The surface this binder covered combined a short helix, the edges of several strands and two loops, with hydrophobic side chains lying among polar ones. It belonged to a cystatin-B-like protein (isoform X1) from the ray Mobula hypostoma.

The target: MEGQTGTEQIVGGLSSPKKANGDIQAIVELMSSACSVKPAVEKDMDMKLKEYDAKLYCTQVVAGTMYYIKIHIGPGDECIHVKIFIPLPNLGQDTCFGGTQKHKKLSDPIIGF

The starting design, an 87-residue helical minibinder: QSAAEKAAILALIRFILRLARKLRANPEEEDPESYAIAFWAQRNLSVDTKGQGYDSEARKIKRYLENKDYSGAIKILKKIKRRVEAQ

Predicted structure:
Amino acid sequence: MEGQTGTEQIVGGLSSPKKANGDIQAIVELMSSACSVKPAVEKDMDMKLKEYDAKLYCTQVVAGTMYYIKIHIGPGDECIHVKIFIPLPNLGQDTCFGGTQKHKKLSDPIIGF
Amino acid sequence: QSAAEKAAILALIRFILRLARKLRANPEEEDPESYAIAFWAQRNLSVDTKGQGYDSEARKIKRYLENKDYSGAIKILKKIKRRVEAQ
């Protein structure tokens, strides 16, 4: 695999980590009736998140793209990992949010769940 | 319609606009990820605005994206954005 992060074997079929950009940030902030991400994360966390800054993500191709996104929520290096499914354009699936893993550090690897 | 719902719709419109502008600006580059995200975001917009007087525009945006006519999609999105902002 060639990329900005070097060549590594992908554990669980995930891509190598990529830097989050404005598009990834928009995805994790989405509040739509068909796909509500930040509110669902806040429900999982049972708290409002003031700091909510996507840092890295991995992808997995599964009739669309599964995104596993590291989001920095503070304080210090506290992160969560969030799973979001975006289907292929012609598939009519409504569910996008797949869950939250709490208590991650910036340095923790992104692993599928 | 609440202020939170209006803000969410506007955020979706801005997101689709950003993706469509990126895709239009780089016509020689394959970017299937951005294309899939734009389609997905357009579907969310269609659901969130259903029955609010935008159903025809939502169908047009979908058709423009299917045809990779990003200028057409952008024009309609800007029209909807102005109408939502004025409410």

Every structure and outcome here was a computational prediction, not a laboratory measurement. Each mutant was compared with the parent, the best design up to that point.

## Asp48Asn

The binder's Asp48, on its second helix, hydrogen-bonded to the target's Ser32 and Ser33. Asp48Asn brought a large predicted loss. The mutant could not be placed reliably, suggesting that this serine loop needed a charged hydrogen-bond acceptor.

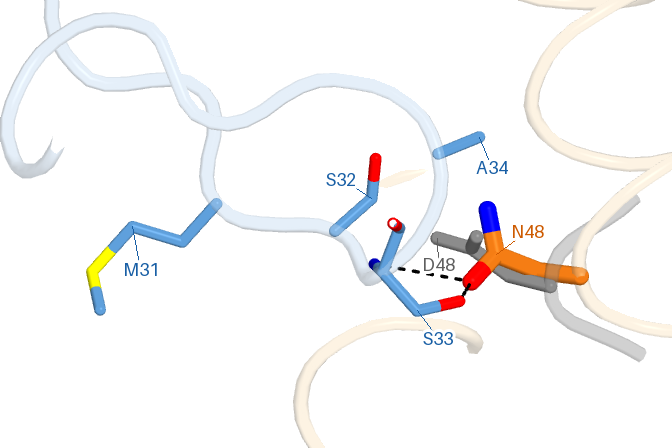
Asp48Asn beside the target's Ser32 and Ser33, with the old side chain gray, the new one orange and target residues blue. In every panel, a dashed line is a polar contact in that particular model; the discussion ignores those that don't recur across predictions.

## Phe15Leu and Lys22Arg

On the first helix, Phe15 lay against the target's Asp23, Ala26 and Ile27, while Lys22 formed a salt bridge with Asp23. Predicted affinity increased, and this mutant became the parent. Arg22 kept the bridge, Leu15 only grazed the target helix, and the binder's Arg43 lost its bridge to the target's Asp94. These contacts did not explain the gain.

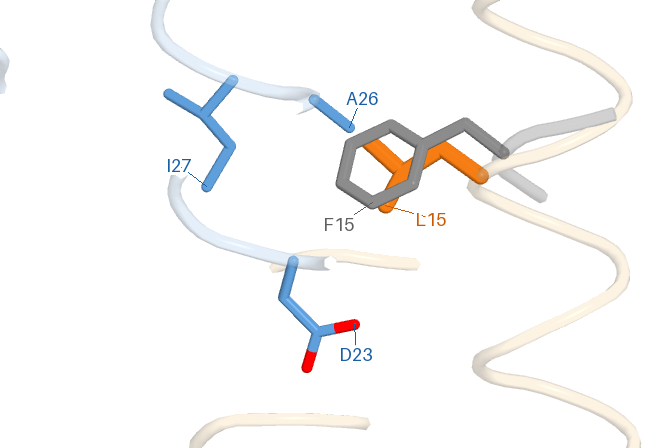
Phe15Leu with the target's Asp23, Ala26 and Ile27.

## Ile37Tyr

Ile37, on the second helix, rested on the target's Ile27. The tyrosine mutant scored far below the parent. No dependable binding position emerged, perhaps because the ring was too bulky for this hydrophobic spot.

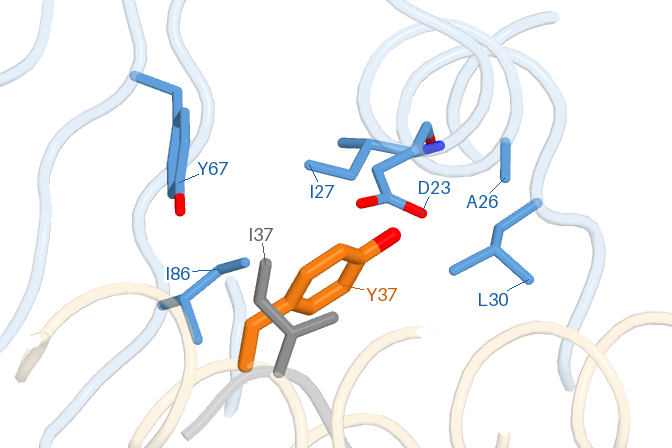
Ile37Tyr near the target's Ile27, Leu30 and Ile86.

## Leu12Arg and Glu66Gln

Leu12, on the first helix, touched the target's Leu30 and Ser32; Glu66, on the third, had no lasting partner. Predicted affinity decreased sharply. Arg12 still reached Leu30 and bonded to the target's Met31 backbone, but the binder's Asn44 lost its hydrogen bond to Ser32. A charge beside Leu30 may have been costly.

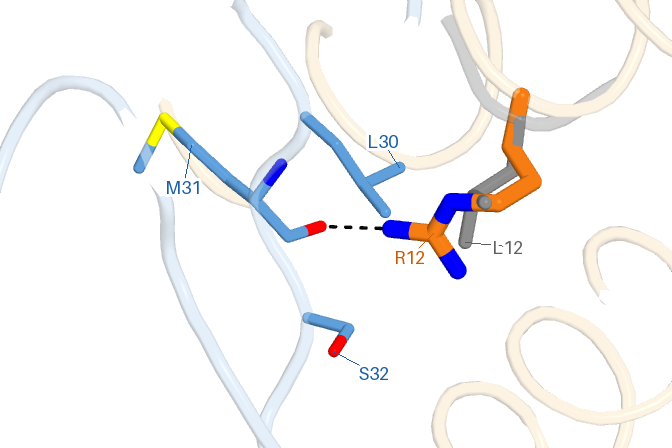
Leu12Arg with the target's Leu30, Met31 and Ser32.

## Asn44Leu

Asn44, on the second helix, touched and hydrogen-bonded to the target's Ser32. Leucine gave a predicted gain and was carried forward. It nestled against the target's Ser32, Ala34 and Cys35, while the binder's Asp48 picked up a hydrogen bond to Ser32. Hydrophobic packing apparently suited this site better than the amide did.

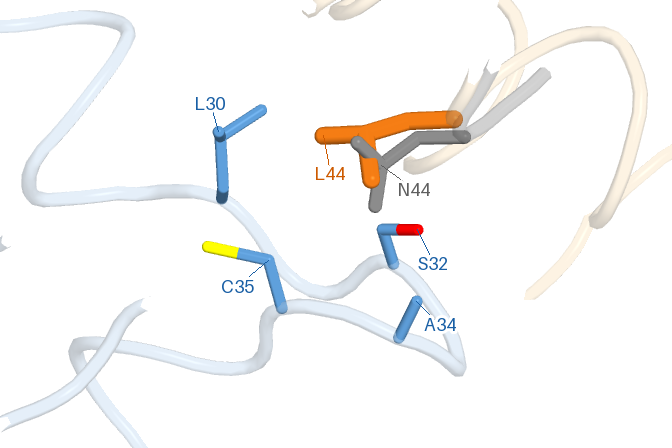
Asn44Leu among the target's Ser32, Ala34 and Cys35.

## Arg22Met and Phe39Met

Arg22 paired with the target's Asp23, and Phe39, on the second helix, leaned on the target's Pro89. This mutant scored below the parent. Met39 still touched Pro89, but Met22 found no stable partner, and the binder's Tyr35 left the proline. Losing either the charge or the ring could have mattered.

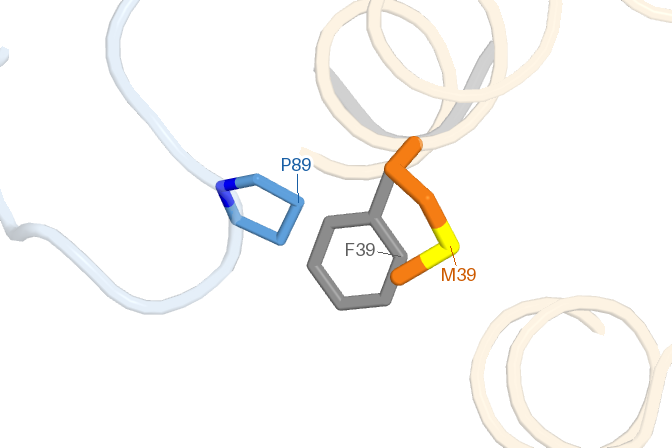
Phe39Met beside the target's Pro89.

## Glu30Pro and Leu44Asn

Glu30, in a binder loop, made no persistent contact, whereas Leu44 covered the target's Ser32, Ala34 and Cys35. The predicted loss was large. Asn44 bonded to Ser32 but gave up Ala34 and Cys35, and Asp48 lost a bond to that serine. This probably undid the earlier gain, though proline may also have strained the loop.

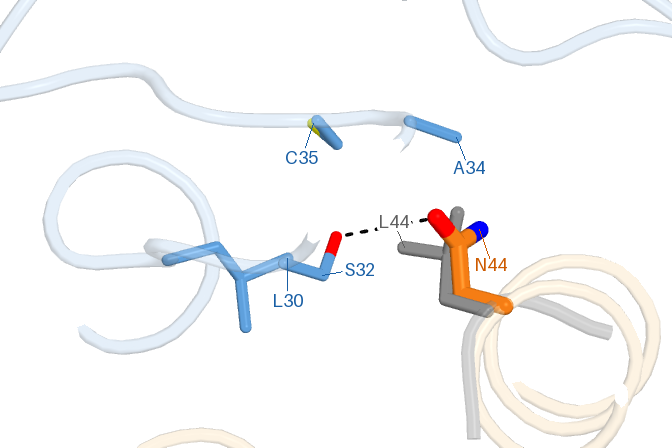
Leu44Asn with the target's Ser32, Ala34 and Cys35.

## Ile37Leu and Trp40Phe

Ile37 touched the target's Ile27, and nearby Trp40 spanned the target's Ile27, Leu30, Cys35, Ile86, Pro87 and Cys96. The mutant scored above the parent and replaced it. Phe40 let go of Ile27 and Leu30, while Leu37 reached both Ile27 and Ile86. The pair may have fitted the hydrophobic patch better, even though the binder's Glu33 lost its bond to the target's Tyr67.

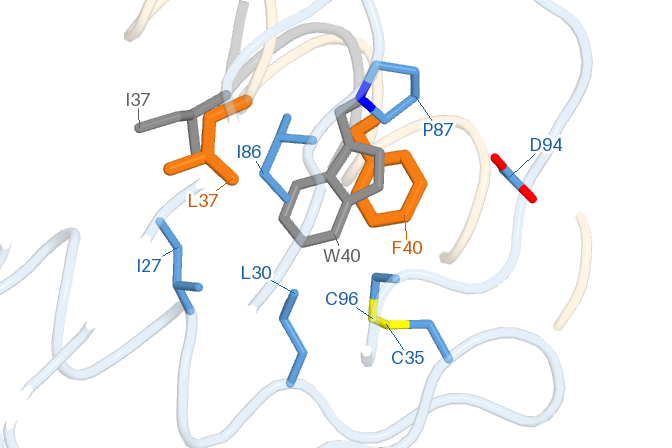
Trp40Phe and Ile37Leu against the target's Ile27, Cys35, Ile86 and Pro87.

## Leu15Glu and Glu33Gln

Leu15 met the target's Ala26, and Glu33, on the second helix, brushed the target's Thr59, Thr65 and Tyr67. Predicted affinity fell steeply. The complex had no reliable arrangement; plausibly, Glu15 was repelled by the target's Asp23.

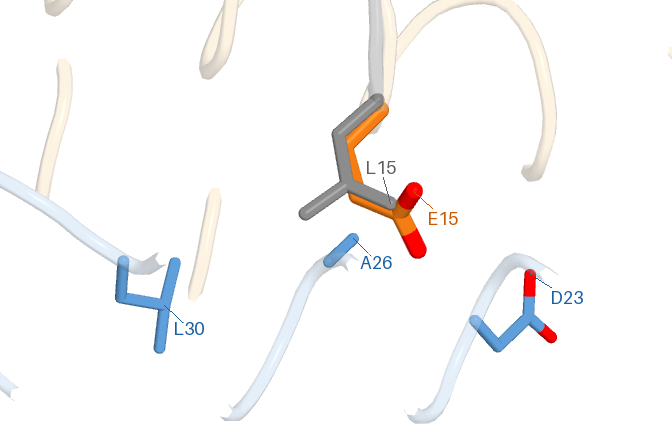
Leu15Glu, overlaid on the parent's pose, near the target's Asp23, Ala26 and Leu30.

## Ala8Ser

Ala8, on the first helix, sat against the target's Met31. With serine, predicted affinity decreased. Ser8 hydrogen-bonded to the Met31 backbone, which perhaps did not repay the cost of taking a hydroxyl out of water.

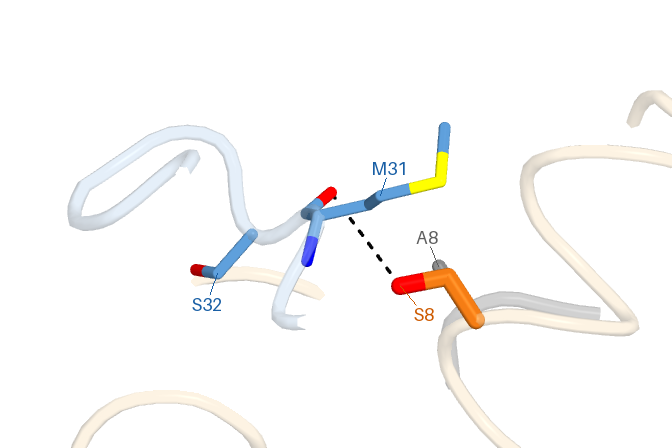
Ala8Ser beside the target's Met31 and Ser32.

## Ala36Leu and Leu44Asn

Ala36, on the second helix, skimmed the target's Ile86, Pro87 and Pro89; Leu44 contacted the target's Ser32 and Cys35. This pairing scored far below the parent. Leu36 reached the target's Ile86, Leu88 and Pro89, but the binder's Tyr35 and Leu37 lost contacts there, suggesting crowding. Asn44 bonded to Ser32 and the Cys35 backbone, again with Asp48 losing a bond to Ser32.

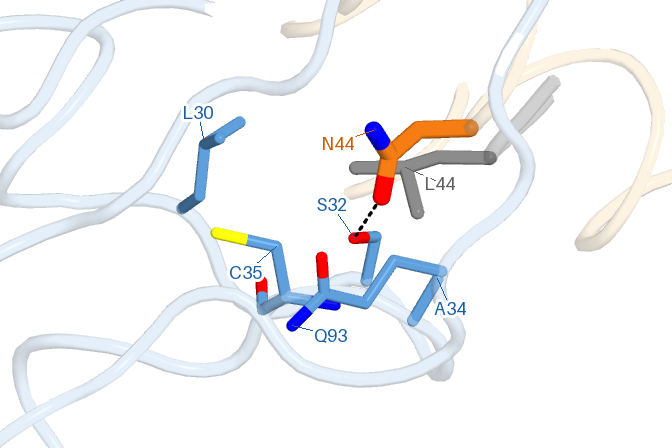
Leu44Asn near the target's Ser32, Cys35 and Gln93.

## Arg22Ile and Phe39Tyr

The parent's Arg22 bridged to the target's Asp23, and its Phe39 rested on the target's Pro89. The result was a predicted loss. Tyr39 kept the proline contact, while Ile22 hardly reached Asp23, making the missing salt bridge the likelier cause.

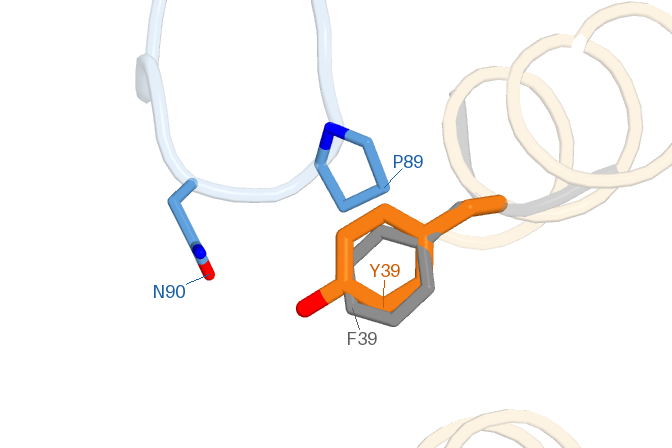
Phe39Tyr with the target's Pro89 and Asn90.

## Arg43His and Leu44Tyr

On the second helix, Arg43 lay along the target's Gly92, and Leu44 against the target's Ser32 and Cys35. Predicted affinity decreased. Both newcomers bonded to the target's Gln93 backbone, and His43 also to Asp94, but the binder's Phe40 lost the target's Cys35 and Pro87. The added rings may have displaced it.

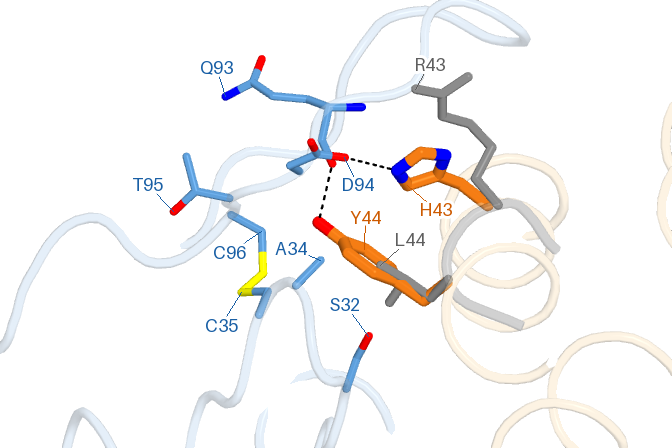
Leu44Tyr and Arg43His among the target's Ser32, Cys35, Gln93 and Asp94.

## Leu15Gly and Ala36Glu

Leu15 touched the target's Ala26, and Ala36 sat at the edge of the target's Ile86, Pro87 and Pro89. A large predicted loss followed, and the binder's placement became uncertain. Glycine may have loosened the first helix, or glutamate may have pushed charge onto a nonpolar surface.

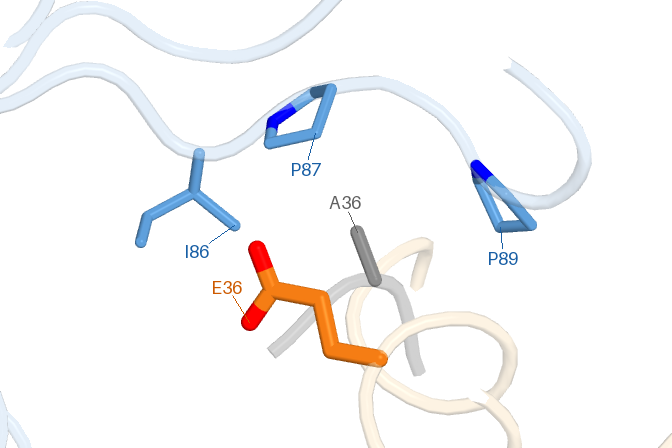
Ala36Glu, overlaid on the parent's pose, facing the target's Ile86, Pro87 and Pro89.

## Tyr35Ala and Phe40Trp

Tyr35, on the second helix, contacted the target's Pro89, while Phe40 covered the target's Cys35, Ile86, Pro87 and Cys96. The mutant scored below the parent. Ala35 no longer held the proline, and Trp40 traded Cys96 for the target's Leu30. Either the missing ring or the larger one could have been responsible.

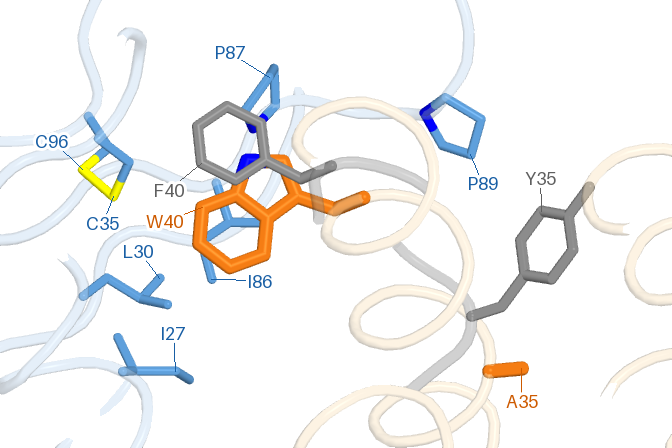
Phe40Trp and Tyr35Ala with the target's Leu30, Cys35, Ile86 and Pro89.

## Arg43Val

Arg43 ran alongside the target's Gly92. Valine lowered predicted affinity greatly. It touched the target's Cys35 instead, probably being too short to reach the Gly92 loop; its branched shape also tends to suit helices poorly.

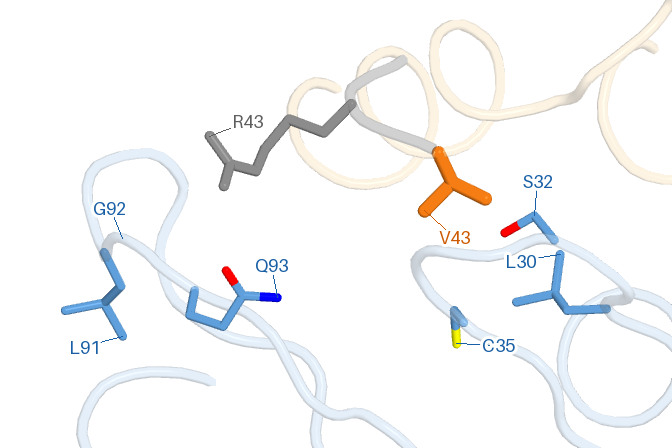
Arg43Val near the target's Cys35, Leu91 and Gly92.

## Phe40Glu and Val47Thr

Phe40 lay on the target's Cys35, Ile86, Pro87 and Cys96, and Val47, further along that helix, grazed the target's Ser33. Together the mutations gave a predicted loss. Thr47 remained marginal, while Glu40 bonded to the target's Thr95 but left both cysteines. Polar bonds seemed a poor substitute for the ring's packing.

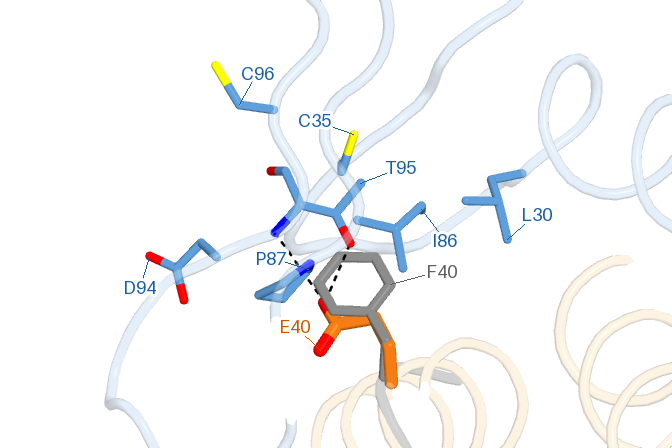
Phe40Glu among the target's Cys35, Ile86, Thr95 and Cys96.

## What the target favored

The best design was the Ile37Leu and Trp40Phe mutant, which also carried Phe15Leu, Lys22Arg and Asn44Leu. It scored far above the start, with a confidently predicted interface.

Its sequence: QSAAEKAAILALIRLILRLARRLRANPEEEDPESYALAFFAQRLLSVDTKGQGYDSEARKIKRYLENKDYSGAIKILKKIKRRVEAQ

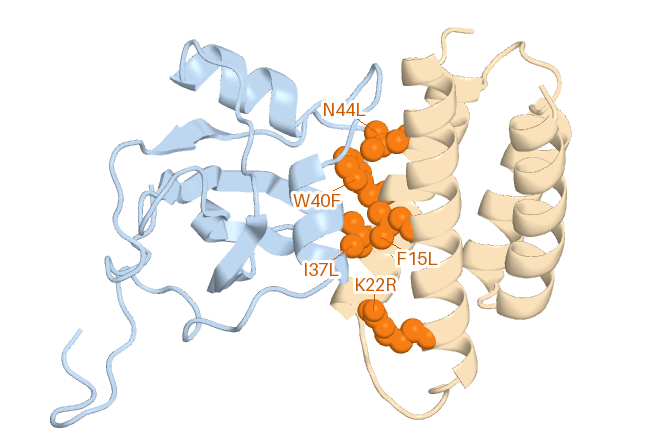
The final complex, with the target pale blue, the binder pale orange and side chains that differ from the start as orange spheres.

The predictions favored a hydrophobic center of moderate size: the binder's Leu37, Phe40 and Leu44 over the target's Ile27, Ile86, Pro87, Cys35 and Cys96. Around it, they favored binder rings at 35 and 39 against the target's Pro89, a long side chain at 43 reaching Gly92, alanine at 8 and 36, and leucine at 12 and 15. Charge belonged at the rim, where the binder's Arg18 and Arg22 paired with the target's Asp23, and its Asp48 held the target's Ser32 and Ser33.

They argued against neutralizing binder positions 22 or 48, adding bulk at 36 or 37, and putting polar groups on hydrophobic contacts, even when new hydrogen bonds formed. The evidence was clearest at 8, 37, 43, 44 and 48, which were changed alone; elsewhere it rested on paired mutations or on the modelled contacts.